How does a small protein grip a strand on which greasy side chains sit among positive charges? That is the problem posed by this site on a fimbria/pilus periplasmic chaperone from Pseudomonas aeruginosa.

Target sequence: MDSRTVADHPIEGSRVIYQGSDKEASINVVNRSGLETVMQSRVSIPDERDDAPFITIKPLTLISPNGQQMLRVLHAGQSLPEDRESLFWLNILDIPRNPRQADTRKFAIRQRLKLFYRPARLSQ

Starting minibinder, 70 residues: DFSKVEVSAKQVGNTIIFEITLTYSRNQEKSIEELIKEAKKIAEEAVKKYPPPPGFGDDMFFIFIFQEAE

In silico complex, binder last:
């Protein structure tokens, strides 16, 4: 298991661990609404202004009603400390494409999950 | 239950955009669905505090930002 699905399990779901010895980390994003959603994903540093050395595969994609998508995160190759974990944010924005008529308030959900880079030296 | 709630509102054209940042503790056990229900209650209170101008009744948009406390 290289990552965990976080949508319904907050005890386990606040964190993604990117093992430095792996080529990627992944999580399963679940759309529990009855509407198709647009999922946008991005990795940032804590102040959100600078690029993080990680990319997400298919950073803009659709998730079927009540469906799911695997979100893959790859290290972009920039050097990171080998003697400690580094913290980043994985941002997942979900926008329902056709909000329900009875709900006069349209909404989007953004989840900011902690992404820890764990160097291979610390993964024993 | 949220350890911090931040609300802001701004007008873009005919739309009022509410950004509601909801910070939860690492140990909270509620599902994302229950957190969304709570966030919607907070949105109702925000609308009372920042009522839309006349003519904007249906042009509100909410961005709920869920994050774990640092």
């Amino acid at each position: 298991m290289d990552s965990r699905t976080v949508a319904d399990h907050p005890i386990e779901g606040s964190r993604v661990i990117y093992q430095g010895s792996d080529k990627e980390a992944s999580i399963n994003v679940v759309n529990r609404s009855g509407l198709e959603t647009v999922m946008q994903s991005r990795v940032s540093i804590p102040d959100e202004r600078d690029d993080a050395p990680f990319i997400t595969i298919k950073p803009l994609t659709l998730i079927s009603p009540n469906g799911q998508q695997m979100l893959r995160v790859l290290h972009a190759g920039q050097s990171l400390p080998e003697d400690r974990e580094s913290l980043f944010w994985l941002n997942i924005l979900d926008i329902p494409r056709n909000p329900r008529q009875a709900d006069t308030r349209k909404f989007a959900i953004r989840q900011r999950l902690k992404l820890f880079y764990r160097p291979a030296r610390l993964s024993q | 239950d949220f350890s911090k709630v931040e609300v802001s509102a701004k007008q873009v054209g005919n739309t009022i955009i509410f950004e509601i940042t909801l910070t939860y503790s690492r140990n909270q056990e509620k599902s994302i669905e229950e957190l969304i229900k709570e966030a919607k209650k907070i949105a109702e209170e925000a609308v009372k505090k920042y009522p839309p101008p006349p003519g904007f009744g249906d042009d509100m948009f909410f961005i709920f930002i869920f994050q774990e406390a640092e």

Nothing here is measured: every structure and outcome is a computed prediction.

At the start, the binder's third strand pairs, backbone to backbone, with the target strand from K106 to R112, while its helix lies against target F107 and I109. This binder is our first lead. Residues belong to the binder unless marked as the target's.

## Design 1: positions 67 and 70

Are Q67->N and E70->R likely to harm binding?

Result: Yes, they are predicted to be very harmful. Q67, on the third strand, hydrogen-bonds to target R112, and terminal E70 grazes target W89 and K114. After the substitutions, no reliable complex emerges. A shorter amide may fall short, and arginine may repel this positive site, but we cannot separate the two.

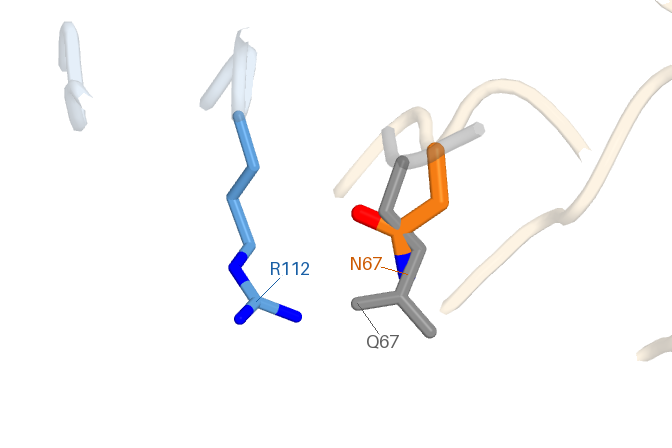
Q67->N beside target R112, with the old side chain gray, the new one orange and the target blue. Dashes in these pictures mark polar contacts in a single prediction; some don't hold up in repeat predictions, and the text doesn't count them.

## Design 2: positions 62 and 63

Would a variant with F62->A and I63->F bind better or worse than the current lead?

Result: Far worse, by prediction. F62 pairs its backbone with target K106 and A108, and I63 brushes target A108. The variant has no dependable placement. Alanine may weaken the strand, or the new ring may fit poorly.

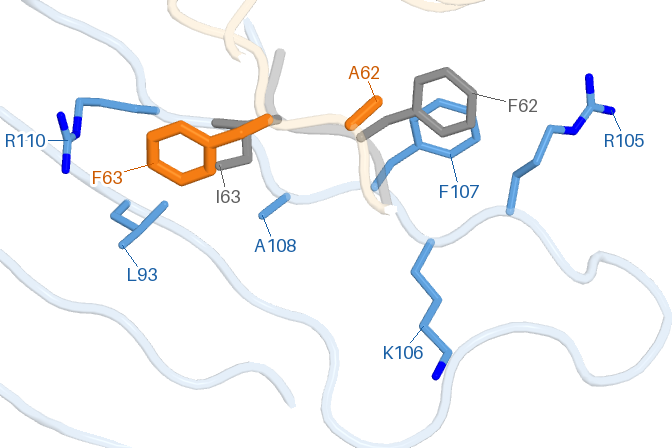
F62->A and I63->F near target R105, K106, F107 and A108.

## Design 3: position 32

I32->L would impair recognition of the target. True?

Result: Not true; predicted recognition improves. From the helix, isoleucine only skims target D8 and Q111, whereas leucine rests against target I11 and Q111. Branching farther from the backbone probably fits this surface better. This becomes the current lead.

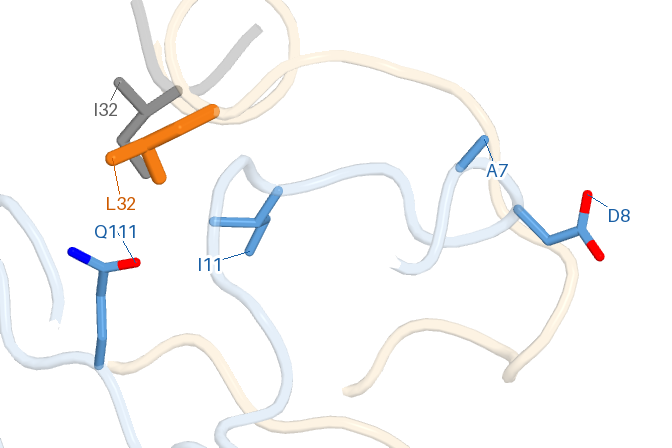
I32->L among target A7, D8, I11 and Q111.

## Design 4: positions 24 and 62

Are Y24->I and F62->L likely to hurt binding?

Result: Yes, harm is predicted. Position 24, on the second strand, still touches target I11. L62 keeps its backbone bonds and touches target F107, but lacks phenylalanine's contact with target R105. Elsewhere, R26 leaves target R15, and A69 loses its hydrogen bond to target K114. Either smaller side chain could be responsible.

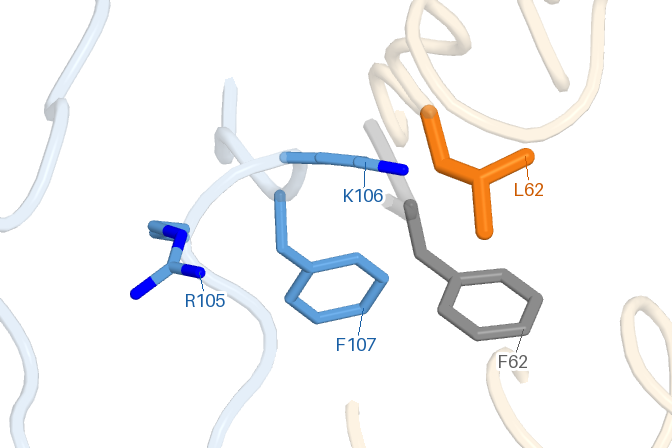
F62->L beside target R105, K106 and F107.

## Design 5: positions 29 and 67

Would E29->W with Q67->W bind better or worse than the current lead?

Result: Much worse, as modelled. Loop residue E29 has no lasting target contact, while Q67 hydrogen-bonds to target R112. With both tryptophans, the binder cannot be placed reliably. Both designs replacing Q67 fare badly, suggesting that glutamine matters, though each carries a second substitution.

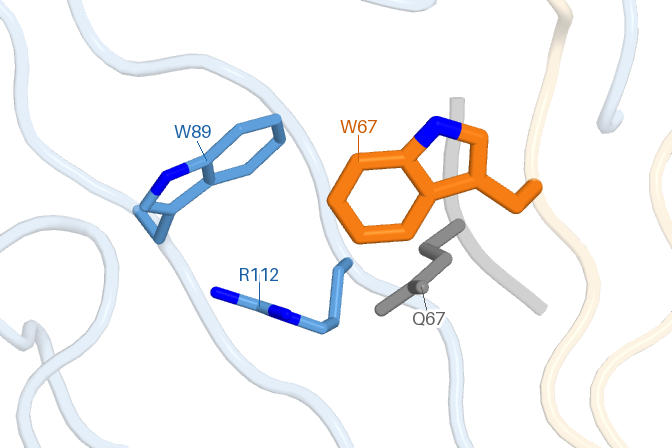
Q67->W near target W89 and R112.

## Design 6: position 17

I17->V would weaken recognition. True?

Result: Not true; predicted recognition stays steady. Neither side chain at this second-strand position engages the target, so trimming one carbon presumably costs little. We keep isoleucine.

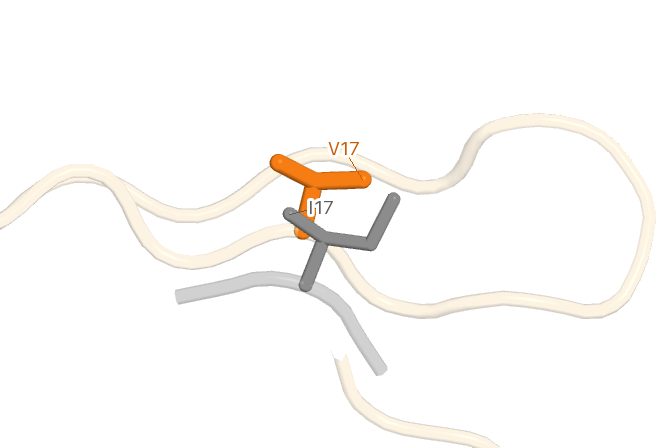
I17->V, with no target residue near enough to show.

## Design 7: position 65

Is I65->T likely to harm binding?

Result: No, it is predicted to help. Both side chains lie against target R110 and R112, so the contacts alone do not explain the gain. Threonine keeps the branched shape that strands favor, and its hydroxyl plausibly suits two arginines better than hydrocarbon does. T65 joins L32 in the current lead.

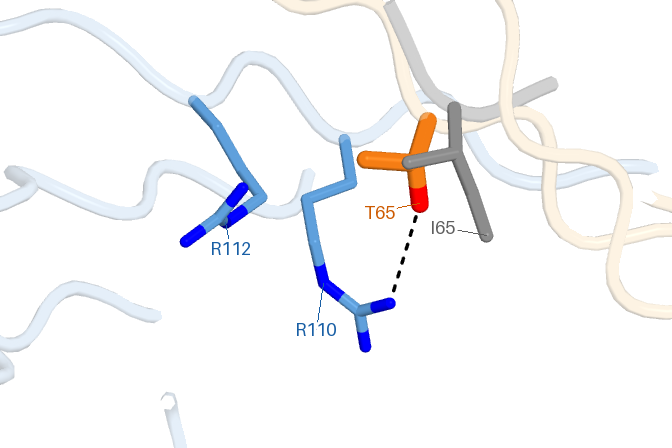
I65->T beside target R110 and R112.

## Design 8: positions 60 and 64

Would M60->L with F64->L bind better or worse than the current lead?

Result: Better, by prediction. M60 only grazes target R105 and K106; L60 leans on the arginine and forms backbone hydrogen bonds with target T104 and K106. L64 preserves phenylalanine's backbone bonds and its packing against target F107 and I109. Helix residue E44 gains a salt bridge to target R105, while L35 eases off target I11. Longer strand pairing may explain the gain, although neither substitution is tested alone. Both are carried forward.

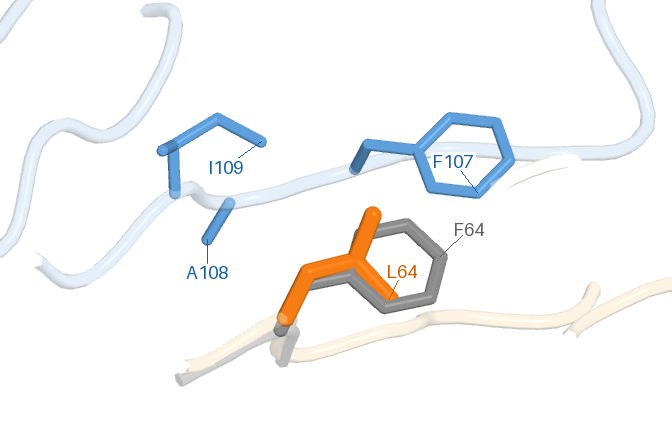
F64->L against target F107, A108 and I109.

## Design 9: position 66

F66->E would impair recognition. True?

Result: True, predicted recognition suffers greatly. The backbone bonds to target R110 and R112 survive, but packing against target I109 disappears, the binder shifts, and E44 no longer rests on target R105. Why doesn't an acid suit so positive a target? Probably because this particular side chain faces a nonpolar patch.

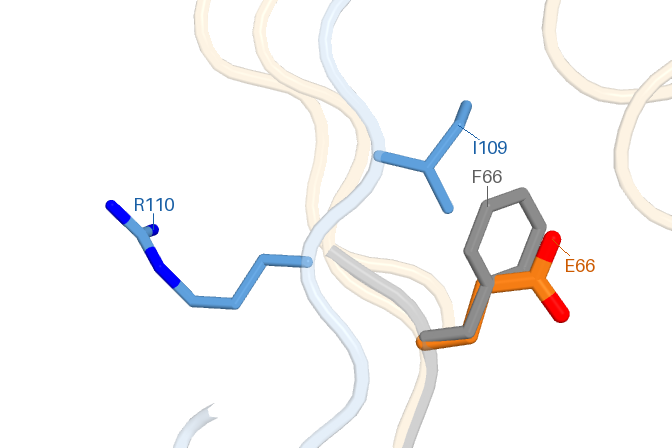
F66->E beside target I109 and R110.

## Design 10: position 24

Is Y24->F likely to be harmful to binding?

Result: No, it is predicted to be neutral. Either ring sits against target I11, so the hydroxyl appears dispensable. The current lead keeps tyrosine.

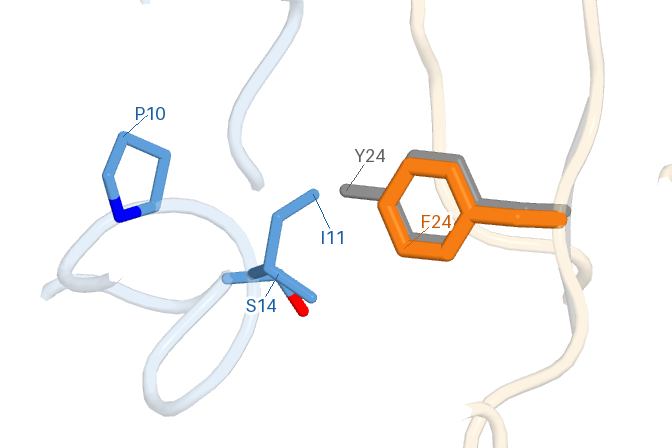
Y24->F near target P10, I11 and S14.

## Design 11: positions 51 and 70

Would P51->K with E70->Q bind better or worse than the current lead?

Result: Neither; modelled binding is about the same. Loop position 51 has no stable target contact either way, and position 70 still just brushes target K114. Neither substitution is kept.

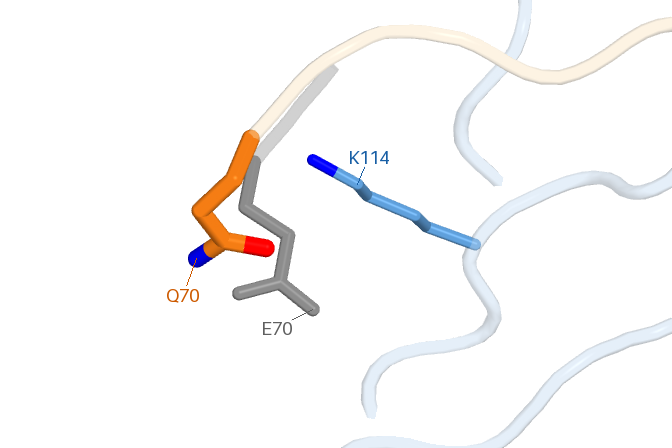
E70->Q beside target K114.

## Design 12: position 62

F62->W would impair recognition. True?

Result: True, computed recognition declines. Tryptophan retains the backbone bonds and the contact with target F107, but both it and E44 lose their packing against target R105. Leucine also misses that arginine, which suggests that phenylalanine fits here better than a smaller or larger group.

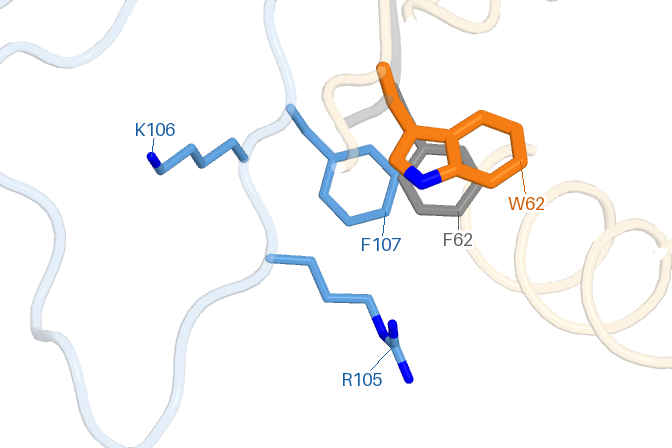
F62->W with target R105, K106 and F107.

## Design 13: position 59

Is D59->N likely to damage binding?

Result: No, the prediction is neutral. Removing this loop charge ends a salt bridge to target K106, and L60 slips off target R105. Meanwhile, A43 meets target F107 and E68 settles against target K114. These contacts may compensate, or the bridge may be worth little. We retain D59.

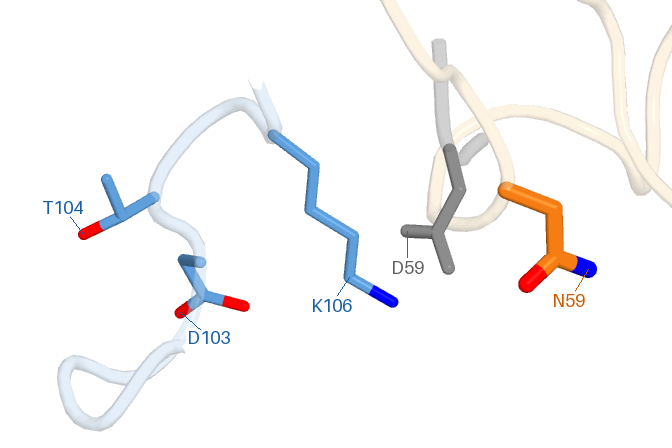
D59->N near target D103, T104 and K106.

## Design 14: positions 12 and 59

Would V12->E together with D59->N bind better or worse than the current lead?

Result: Neither; expected binding hardly changes. Position 12, on the first strand, makes no consistent target contact before or after. The bridge to target K106 disappears again, now without new contacts, so it seems optional. The current lead stands.

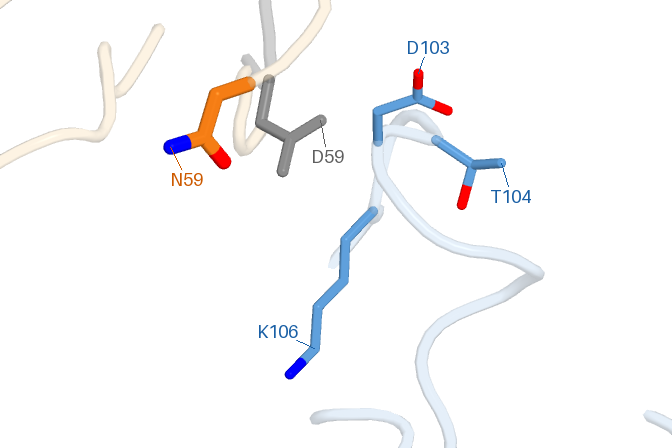
D59->N in this double substitution, alongside target D103, T104 and K106.

## Design 15: position 69

A69->E would hinder recognition. True?

Result: Not true; predicted recognition holds steady. This tail residue hydrogen-bonds to target K114 through its backbone, which glutamate does too. Alanine stays.

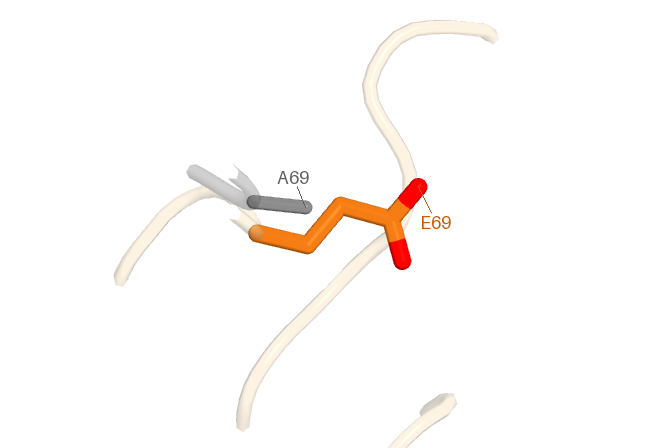
A69->E, with no target residue close enough to draw.

## Design 16: positions 33 and 64

Are E33->D and L64->Q likely to harm binding?

Result: Yes, they are predicted to be harmful. On the helix, E33 rests against target R32, which the shorter aspartate scarcely reaches. Q64 keeps its backbone bonds and touches target F107, but loses target I109. E44 also loses its packing and salt bridge with target R105. A polar amide on the nonpolar patch is a plausible cause, though D33 may contribute.

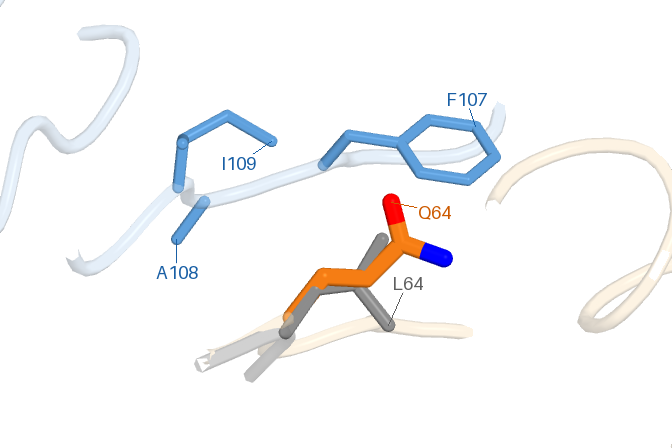
L64->Q beside target F107, A108 and I109.

## Design 17: position 35

Would the L35->M variant bind better or worse than the current lead?

Result: About the same, as modelled. Methionine reaches from the helix to lie against target I11, which leucine only skims. The added contact brings no clear gain, so leucine remains.

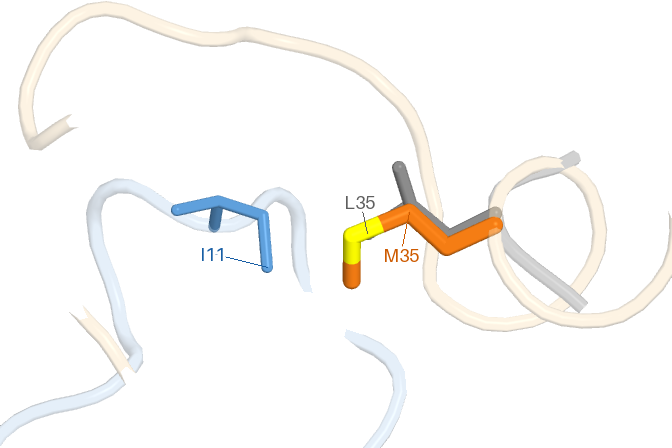
L35->M next to target I11.

## Design 18: position 30

K30->R would impair recognition. True?

Result: Not true; computed recognition is essentially unchanged. The loop keeps its positive charge and gives up only a glancing contact with target I11. We keep lysine.

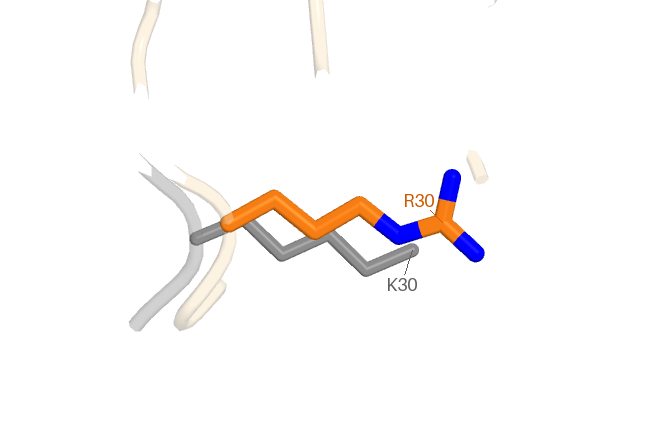
K30->R, with no target residue within drawing range.

## What the target wants

The best binder overall is design 8, which carries I32->L, M60->L, F64->L and I65->T. It is predicted to bind far better than the start, through a confidently modelled interface.

Final sequence: DFSKVEVSAKQVGNTIIFEITLTYSRNQEKSLEELIKEAKKIAEEAVKKYPPPPGFGDDLFFILTFQEAE

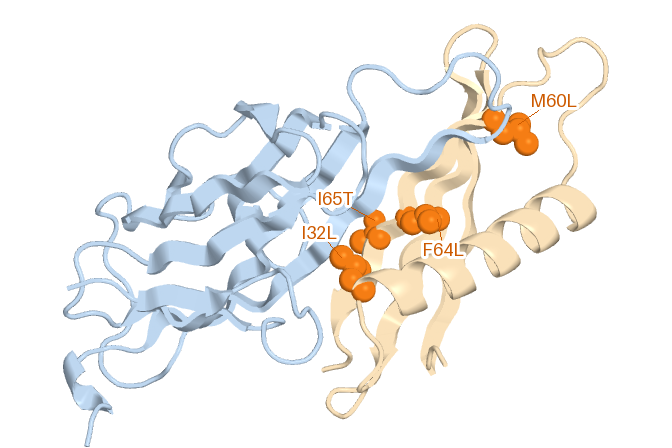
The final complex, with the target pale blue, the binder pale orange and the substituted side chains as orange spheres.

The predictions favor a binder strand whose backbone pairs with target T104 through R112, using positions 60, 62, 64 and 66. Toward target R105, F107 and I109, they favor well-fitted nonpolar side chains: phenylalanine at 62 and 66, and leucines, tested as a pair, at 60 and 64. Toward target R110 and R112, they favor polar partners, with T65 and Q67 both forming hydrogen bonds in the final model. From the helix, leucine at 32 suits the surface at target Q111. Acids complete the interface, E44 bridging to target R105 and E68 to target R15 and K114, though neither is tested directly.

The predictions argue against an acid at 66 or a larger ring at 62. Less certainly, because the substitutions come in pairs, they disfavor shrinking 62, making 64 polar or replacing Q67. Loop positions 30, 51, 59 and 69 tolerate the changes tried but gain nothing from them.